User: The target is the head-tail adaptor of bacteriophage SPP1 type, from an uncultured Caudovirales phage, possibly just one domain of it. The binder is an antibody Fv.

Target sequence: MRPVSIGVEPTAATLTTVYTVPTGYYAKMNLMYIHNAGSGSKYITVQWIDTSASATHDILNQYSMNAKTYLQFNGGAYIVLEEGDQIKIETESGSVFTFLATFEETGLTRQ

Starting design: VH: EVQLQESGPSLVKPSQTLSLTCSVTGDPVKVKFWSWIRKFPGNKLEYMGYIENSGRTRYHPSLKSRISITRDTSKNQYYLQLNSVTTEDTATYYCASLLKGVWGAGTTVTVSS VL: DIVLTQSPATLSVTPGDSVSLSCRASQSVREFLHWYQQKSHESPRLLIKYISTLVSGIPSRFSGSGSGTDFTLSINSVETEDFGMYFCQQDYLQPLTFGGGTKLEIK

Here is the predicted structure of the unmutated complex.
């Protein structure tokens, strides 16, 4: 098991892939931290791309966040991502967001 | 330690099915992914696909319509079938555990009339 | 597909020279970049895994470096047994891919 952290300040109004599970792994997403660093209320969408099911699941769908606020998901609940699954985000035009996440990657055969 | 050895025909006619066997000796419990790779004339390597211990397979998209990888756990063997071969399938075929860096010796297969 | 581009295609050197072989990926492969050696009539041999981790039993004159999309295999003071083909390989995303190879040959 190996911890991985990602951090990104995405380009607004652009669907951005922020994480892809490597070949031979599965991952637990056990922290998601979102900060609206901008001056106005703006929305963010966070998607889980379930590659094996050819499906997209909204973790957040155009969720509105007030200026300078944050949202944090941590604790005993997590999303299990399979090989090739992705986390994508898209923020509102004109927004300034920081997106942070932590994953635990477990390799089926990797050393 | 694990050892891998390929076996099968050295010559196959176009349109036929290429069938190869990978025999695993040593400590096969340590091998979790059983891959097939081929090396074309000109030294180009192509990953063909793998089978997991669970039986799940993953194939190179360009081969998906023609390839089958299977295993027989009672014999410690896994198998490659490649249907409808052409002369462009002439290559040296390897079985491998790429994540462990273990490869068989390779077997050269010529597809020719 | 992630394309791995190796350069140069051929390196001609004298034993004792130090060399660097390049591998460039068409997109980030994170740390999931590995190096193989293949001598004539032999199976590929894993030299380096995860960019820079030397495989047990591989001489310390081999080293790897790089990140993301640009990777280098270095051989400090080439020995006669080092001549042959060198391939980079990525296992970040399916399909797994190999570079086109660099031939290291005697000058």
């Amino acid at each position: 098991m190996r911890p991985v952290s990602i951090g990104v300040e995405p380009t607004a109004a652009t669907l951005t892939t922020v994480y892809t599970v490597p070949t031979g792994y599965y991952a637990k997403m056990n922290l998601m931290y979102i900060h609206n660093a901008g001056s106005g209320s703006k929305y963010i969408t966070v998607q889980w791309i379930d590659t094996s099911a050819s499906a997209t699941h909204d973790i957040l769908n155009q969720y509105s966040m007030n200026a300078k606020t944050y949202l944090q998901f941590n604790g005993g609940a997590y999303i299990v991502l399979e090989e090739g699954d992705q986390i994508k985000i898209e923020t509102e035009s004109g927004s300034v967001f920081t997106f942070l996440a932590t994953f635990e990657e477990t390799g089926l055969t990797r050393q | 330690e694990v050892q891998l050895q390929e076996s099968g025909p050295s010559l196959v006619k176009p349109s036929q099915t290429l069938s190869l066997t990978c025999s695993v000796t040593g400590d096969p419990v340590k091998v979790k992914f059983w891959s097939w790779i081929r090396k074309f004339p000109g030294n180009k390597l192509e990953y063909m696909g793998y089978i997991e211990n669970s039986g799940r397979t993953r194939y190179h998209p360009s081969l998906k319509s023609r390839i089958s990888i299977t295993r027989d756990t009672s014999k410690n063997q896994y198998y490659l079938q490649l249907n409808s071969v052409t002369t462009e399938d002439t290559a040296t075929y390897y079985c491998a555990s790429l994540l462990k860096g273990v490869w068989g010796a390779g077997t050269t297969v010529t597809v020719s009339s | 597909d992630i394309v791995l581009t190796q350069s140069p295609a051929t390196l001609s050197v004298t034993p004792g020279d130090s060399v660097s072989l390049s591998c460039r990926a068409s997109q980030s492969v994170r740390e999931f970049l590995h190096w193989y050696q293949q001598k004539s009539h032999e199976s590929p041999r894993l030299l380096i895994k995860y960019i820079s981790t030397l495989v047990s039993g591989i001489p310390s004159r081999f080293s790897g470096s790089g990140s993301g999309t640009d990777f280098t295999l270095s051989i400090n003071s080439v020995e006669t047994e080092d001549f042959g083909m060198y391939f980079c390989q990525q296992d970040y995303l399916q399909p797994l891919t190999f570079g086109g190879g660099t031939k290291l040959e005697i000058k």

What is the site like?

Advisor: It is mostly loops and strands. Thr20, Pro22, Thr23, Gly24 and Tyr25 offer a packing surface and backbone hydrogen bonds. Arg2, Glu83 and Glu105 supply charges, and the tail from Leu108 to Gln111 also takes part. Target residues have no prefix here, while H: and L: mark the antibody's heavy and light chains, each numbered sequentially. All structures and binding effects are computed predictions, with no experimental measurements behind them.

In the starting design, the light chain covers Thr20, Pro22, Thr23 and Tyr25 and forms salt bridges with Arg2 and Glu105. The heavy chain meets Glu83 and Thr109.

User: What happens with H:Lys100→Tyr + L:Tyr92→His?

Advisor: H:Lys100 in CDR-H3 has no consistent target contact, while L:Tyr92 in CDR-L3 rests against Pro22 and hydrogen-bonds to Thr23 through its backbone. The pair gives a large predicted loss. The mutant cannot be placed reliably on the target. Poorer packing at Pro22 is a possible cause, but either change could be responsible.

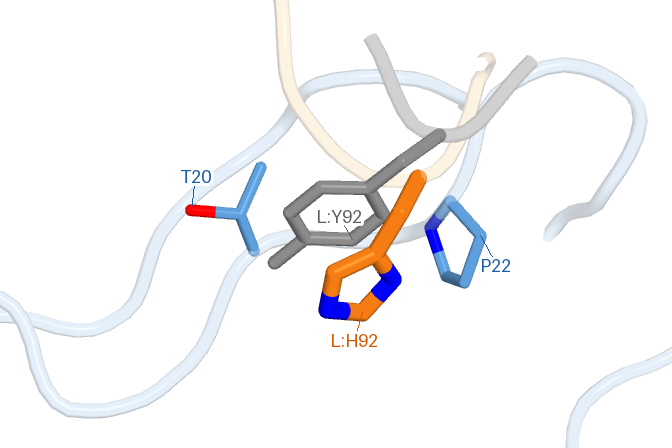
L:Tyr92→His, with the old side chain in gray, the new one in orange, and target residues Thr20 and Pro22 in blue. Here and below, any dashes link polar atoms that lie close in one sampled model; the discussion ignores those that don't recur across predictions.

User: And H:Asn53→Asp?

Advisor: H:Asn53 sits in CDR-H2 without a lasting target contact. The change is predicted to improve binding, so this mutant becomes the working design. Aspartate adds a negative charge in a similar shape but finds no partner either, leaving the gain unexplained by direct contacts.

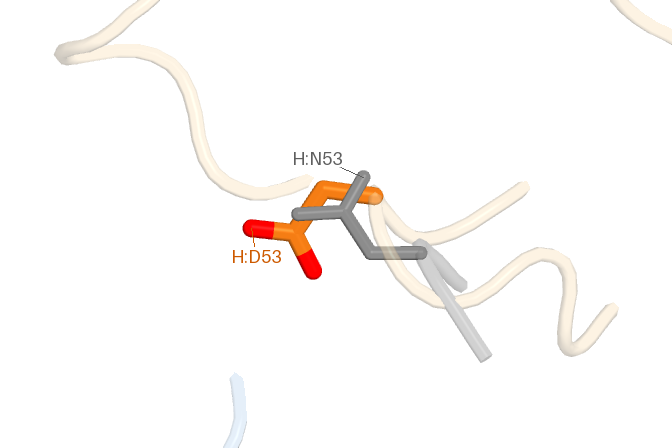
H:Asn53→Asp, with no target residue close enough to draw.

User: What about H:Glu52→Thr + L:Leu93→Trp?

Advisor: In the working design, H:Glu52 in CDR-H2 has no stable contact, and L:Leu93 in CDR-L3 lies against Thr20. Predicted affinity is much lower. Tryptophan still meets Thr20, and threonine only grazes Glu83. H:Phe33 and H:Tyr50 gain packing, but the salt bridge from H:Arg58 to Glu83 disappears, as do light-chain contacts with Arg110. Those losses may outweigh the added packing.

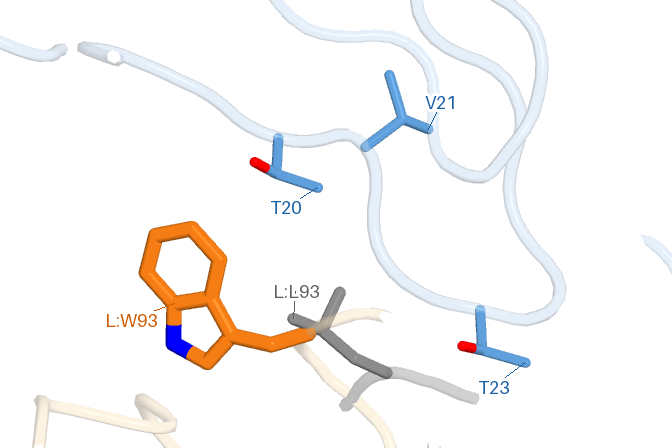
L:Leu93→Trp beside target Thr20, Val21 and Thr23.

User: How does H:Arg56→Trp + L:Arg30→Tyr fare?

Advisor: H:Arg56 in CDR-H2 brushes Glu83. L:Arg30 in CDR-L1 forms a salt bridge with Glu105, though it also lies near the like-charged Arg2. The pair is expected to hurt badly, and no dependable binding arrangement emerges. Removing positive charges near the target's glutamates is a plausible cause.

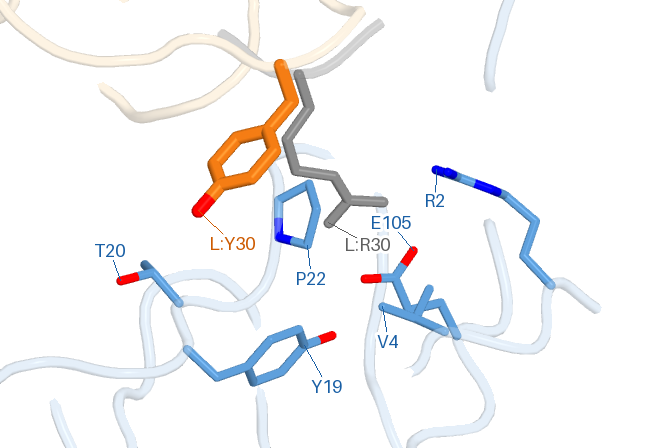
L:Arg30→Tyr among target residues including Arg2, Tyr19 and Glu105.

User: What does L:Tyr92→Leu + L:Gln94→Ser do?

Advisor: Both CDR-L3 residues hydrogen-bond to Thr23 through the backbone, with the tyrosine also covering Pro22 and the glutamine leaning on Thr23. The modelled interaction gets much weaker. Leucine keeps the backbone bonds and touches Thr20 and Pro22, whereas serine hardly reaches Thr23. The cost could come from losing the aromatic ring, loosening the hold on Thr23, or both.

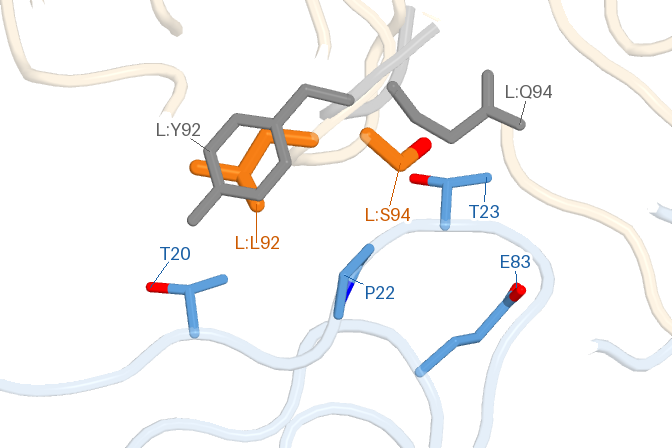
L:Tyr92→Leu + L:Gln94→Ser with target Thr20, Pro22, Thr23 and Glu83.

User: And H:Arg56→Lys + L:Tyr92→Trp?

Advisor: H:Arg56 is at the fringe of Glu83, and L:Tyr92 engages Pro22 and Thr23. The predicted loss is large, with no trustworthy placement of the antibody. Charge and aromatic character are both preserved, which suggests that exact shape matters in at least one of these positions.

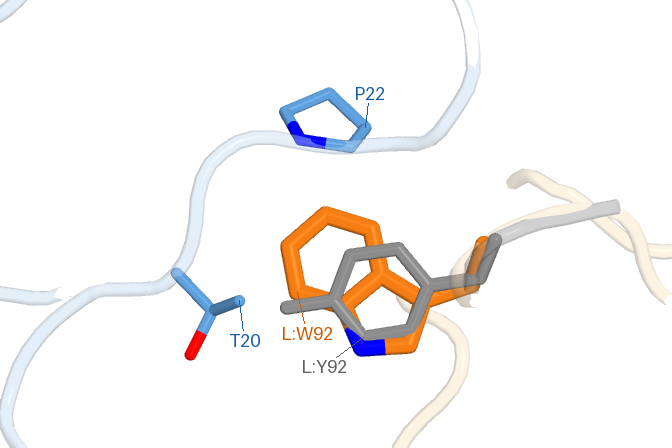
L:Tyr92→Trp near target Thr20 and Pro22.

User: What about L:Phe32→Tyr?

Advisor: This CDR-L1 ring lies against Pro22, Tyr25 and Arg110. Adding a hydroxyl is predicted to impair binding. Tyrosine keeps that packing and gains hydrogen bonds to Arg2 and Glu105, so the contacts alone do not explain the result. Perhaps the new bonds fail to repay the cost of stripping water from these polar groups.

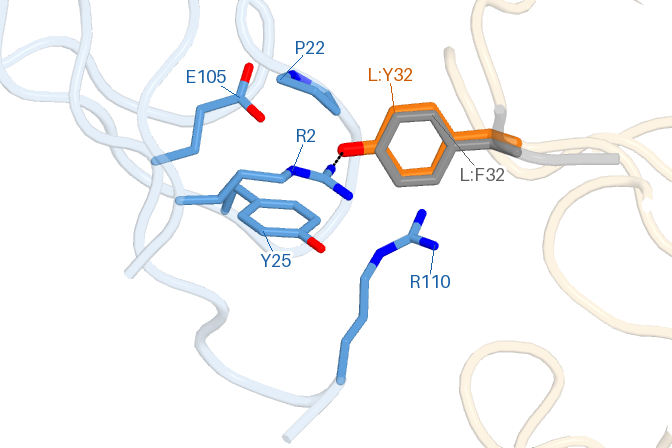
L:Phe32→Tyr with target Arg2, Pro22, Tyr25, Glu105 and Arg110.

User: And L:Phe32→His?

Advisor: This replaces the same ring over Pro22, Tyr25 and Arg110. Predicted affinity is far lower, and the binding geometry becomes uncertain. Histidine is smaller and more polar, so it probably suits the proline and tyrosine rings less well.

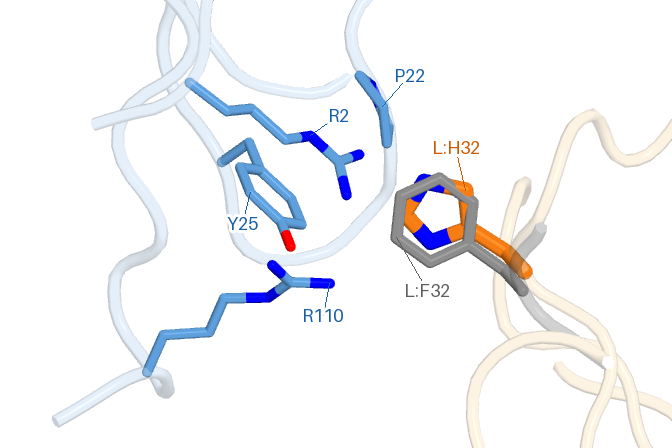
L:Phe32→His beside target Arg2, Pro22, Tyr25 and Arg110.

User: What happens with L:Arg30→Leu?

Advisor: L:Arg30 pairs with Glu105 while sitting close to Arg2. The change is expected to hurt. Leucine makes no lasting contact, and the antibody shifts, moving H:Phe33 from Thr109 to Leu108. The salt bridge appears to be worth more than relief from the nearby positive charge.

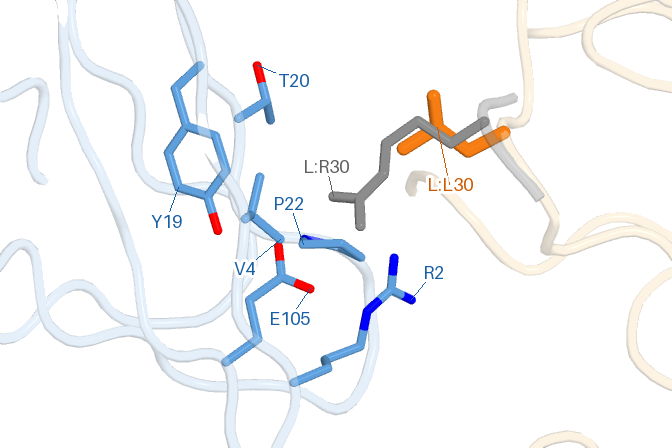
L:Arg30→Leu among target residues including Arg2, Thr20 and Glu105.

User: How about H:Glu52→Arg + L:Gln94→Ser?

Advisor: H:Glu52 has no regular partner, and L:Gln94 touches Thr23 and bonds to it through the backbone. The modelled interaction gets stronger, and both changes join H:Asp53 in the working design. The arginine lies against Glu83 and forms a salt bridge, while serine keeps the backbone bond. H:Tyr50 gains contact with Thr23, though some packing at Thr109 and Arg110 is lost. Better charge matching at Glu83 is a likely contributor, but no mutant isolates it.

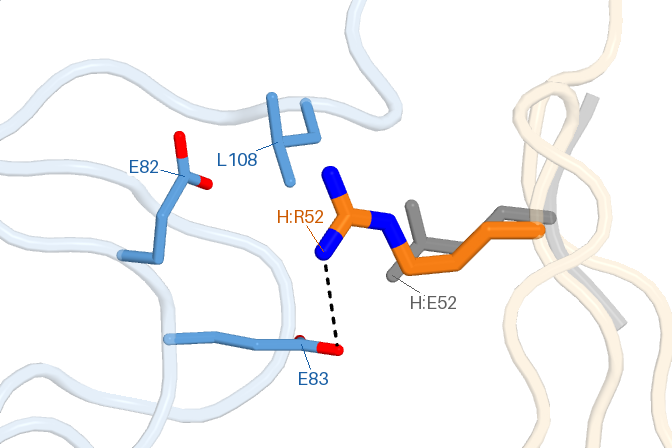
H:Glu52→Arg near target Glu82, Glu83 and Leu108, with the old binder superimposed on the new pose.

User: What does L:Phe32→Leu + L:Leu96→Ser do?

Advisor: L:Phe32 now covers Pro22 and Tyr25, and L:Leu96 in CDR-L3 rests on Thr23. Together the changes are predicted to impair binding severely. The complex is too uncertain to assign contacts. Both side chains shrink, which may strip too much nonpolar surface from around this target loop.

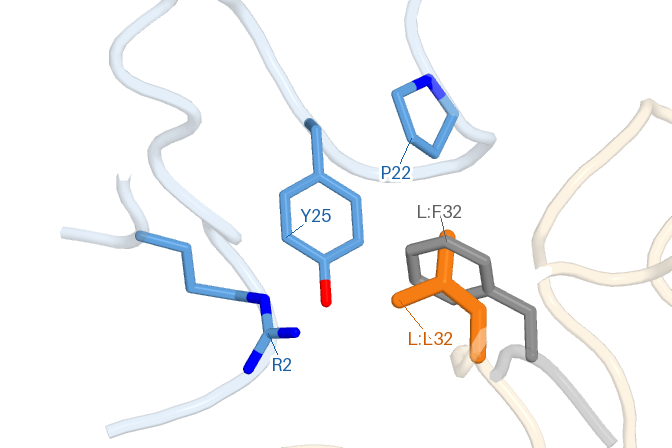
L:Phe32→Leu with target Arg2, Pro22 and Tyr25.

User: And H:Gly101→Glu + L:Leu96→Pro?

Advisor: H:Gly101 in CDR-H3 has no consistent contact, while L:Leu96 supports Thr23. Predicted affinity is lower. The glutamate finds no partner and proline only skims Thr23, although H:Arg58 gains a hydrogen bond to Thr51. Reduced packing may be the cause, or either change could disturb its loop's backbone.

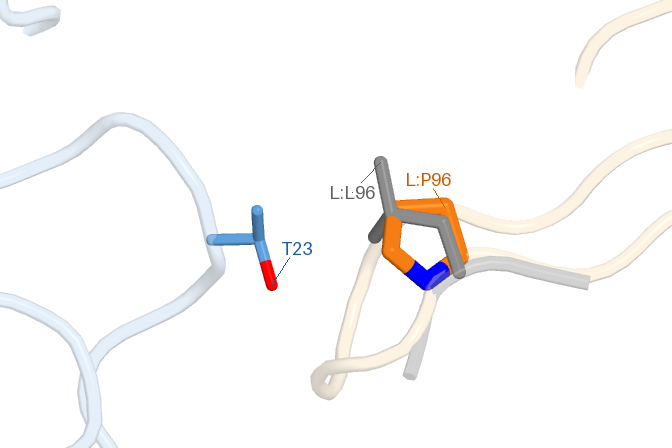
L:Leu96→Pro next to target Thr23.

User: What about L:Arg30→His + L:Tyr50→Asn?

Advisor: L:Arg30 provides the salt bridge to Glu105, and L:Tyr50 in CDR-L2 lightly touches Tyr25. The result is a large predicted loss, without a reliable model of the complex. Histidine is shorter and mostly uncharged, so it probably cannot keep the bridge, and removing the tyrosine ring may add to the cost.

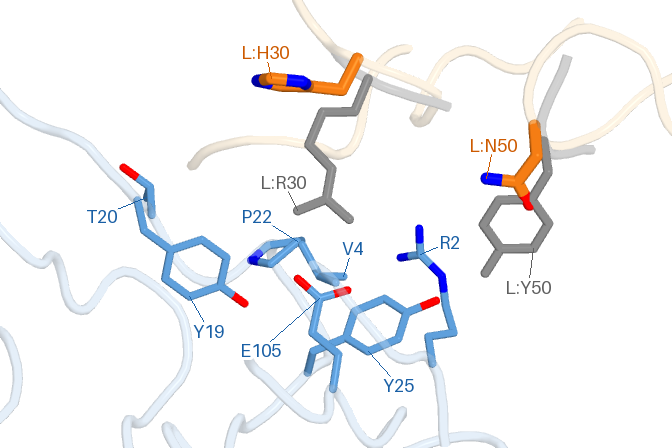
L:Arg30→His + L:Tyr50→Asn with target residues including Arg2, Tyr25 and Glu105.

User: How does L:Phe32→Gly fare?

Advisor: This removes the side chain that covers Pro22 and Tyr25. The modelled interaction becomes far weaker. Glycine holds neither residue, and a new hydrogen bond from H:Arg58 to the Glu83 backbone does not compensate. Taken with the other replacements here, this suggests a preference for a full-sized, nonpolar ring.

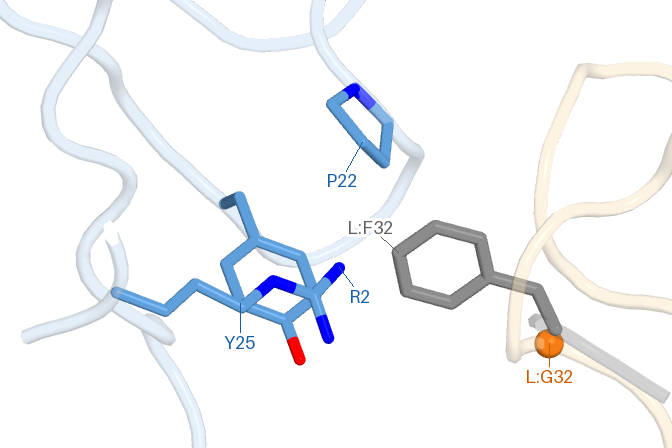
L:Phe32→Gly near target Arg2, Pro22 and Tyr25.

User: What does L:Tyr92→Trp do alone?

Advisor: The tyrosine still sits on Pro22 with its backbone bonded to Thr23. This change is expected to hurt greatly, and the antibody finds no convincing placement. Tryptophan is therefore enough to cause a predicted loss without H:Arg56→Lys, perhaps because its bulk pushes the backbone away from Thr23.

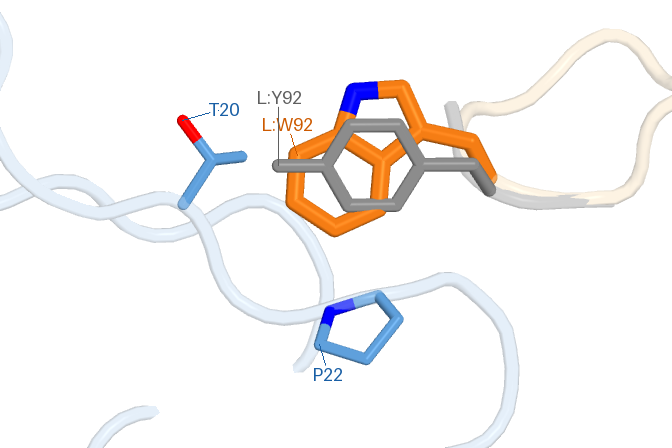
L:Tyr92→Trp beside target Thr20 and Pro22.

User: And L:Asp91→Glu + L:Tyr92→Thr?

Advisor: L:Asp91 in CDR-L3 just reaches Thr23, beside the tyrosine's contacts with Pro22 and Thr23. Predicted affinity is much lower, and the new contacts cannot be read with confidence. A short, branched threonine may be a poor substitute for the ring, though the longer acid could also contribute.

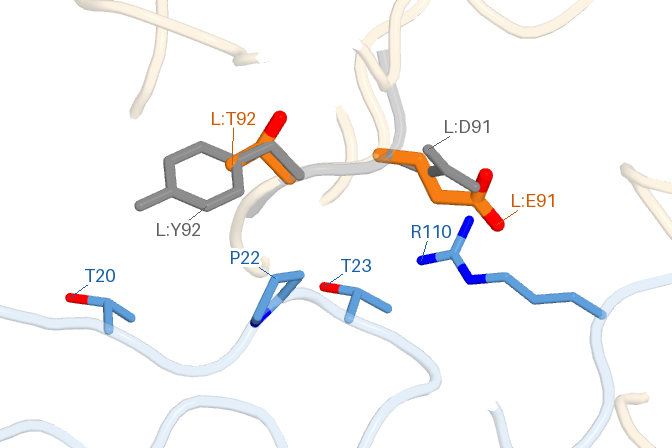
L:Asp91→Glu + L:Tyr92→Thr with target Thr20, Pro22, Thr23 and Arg110.

User: What happens with L:Asp91→Gln?

Advisor: The aspartate has only its glancing contact with Thr23. Predicted binding is essentially unchanged, so the working design keeps L:Asp91. Glutamine touches Thr23 just as lightly, H:Phe33 gains contact with Glu83, and L:Ser94 loses its backbone bond to Thr23. These small differences may cancel.

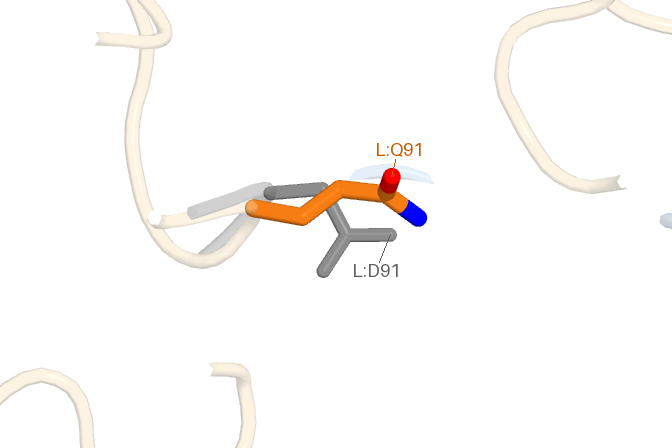
L:Asp91→Gln, with no target residue near enough to show.

User: What about H:Phe33→Met + L:Leu93→Ile?

Advisor: H:Phe33 in CDR-H1 now lies against Gly24, and L:Leu93 against Thr20. The pair gives a large predicted gain, and both changes enter the working design. Methionine touches Leu108 as well as Gly24, while isoleucine stays on Thr20. H:Arg58 gains a hydrogen bond to the Glu83 backbone and L:Tyr50 meets Thr109, although L:Ser94 loses its bond to Thr23. Flexible methionine may fit better between the target's loop and tail, but its share cannot be separated from isoleucine's.

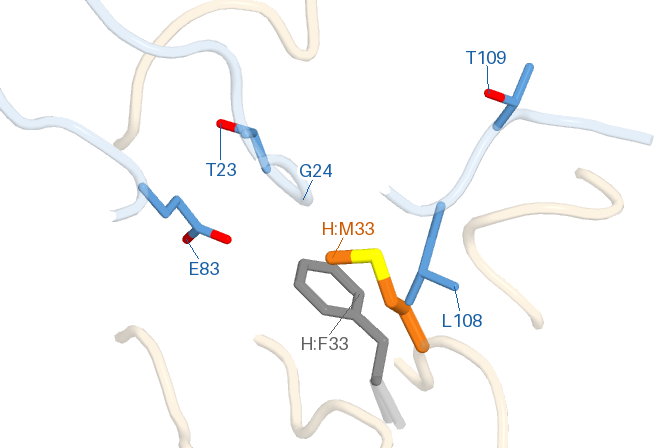
H:Phe33→Met with target Thr23, Gly24, Glu83, Leu108 and Thr109.

User: Which design is best overall?

Advisor: It is the one carrying H:Phe33→Met + H:Glu52→Arg + H:Asn53→Asp + L:Leu93→Ile + L:Gln94→Ser. Its predicted affinity is much higher than the starting design's, and its interface is modelled with confidence.

Final design: VH: EVQLQESGPSLVKPSQTLSLTCSVTGDPVKVKMWSWIRKFPGNKLEYMGYIRDSGRTRYHPSLKSRISITRDTSKNQYYLQLNSVTTEDTATYYCASLLKGVWGAGTTVTVSS VL: DIVLTQSPATLSVTPGDSVSLSCRASQSVREFLHWYQQKSHESPRLLIKYISTLVSGIPSRFSGSGSGTDFTLSINSVETEDFGMYFCQQDYISPLTFGGGTKLEIK

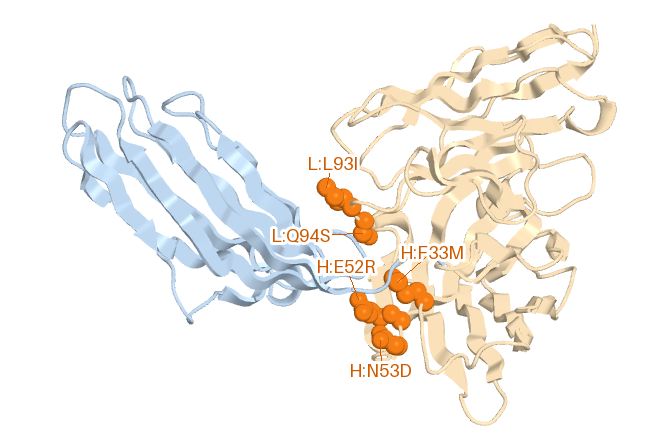
The whole final complex, with the target in pale blue, the binder in pale orange, and side chains that differ from the start as orange spheres.

User: What does this target want from a binder?

Advisor: The predictions favor a close fit around the stretch from Thr20 to Tyr25. That means phenylalanine at L:32 over Pro22 and Tyr25, and tyrosine at L:92 against Pro22 with its backbone bonded to Thr23. Medium-sized nonpolar side chains complete the fit: L:Ile93 on Thr20, L:Leu96 on Thr23, and H:Met33 between Gly24 and Leu108.

They also favor complementary charges, with H:Arg52 and H:Arg58 at Glu83, L:Arg30 at Glu105, and L:Glu31 at Arg2. In the final model, CDR-H3 holds the target's tail, and Arg110 forms hydrogen bonds with L:His34, L:Tyr36 and L:Gln89 and a salt bridge with L:Asp91. Aspartate is preferred over asparagine at H:53, for reasons the contacts do not reveal.

The predictions argue against shrinking L:Phe32 or making it more polar, enlarging L:Tyr92, and removing the charge of L:Arg30. Smaller residues at L:92 and L:96 also look risky, though that evidence comes only from paired changes. Extra hydrogen bonds do not guarantee a predicted gain, especially where a nonpolar ring already fits.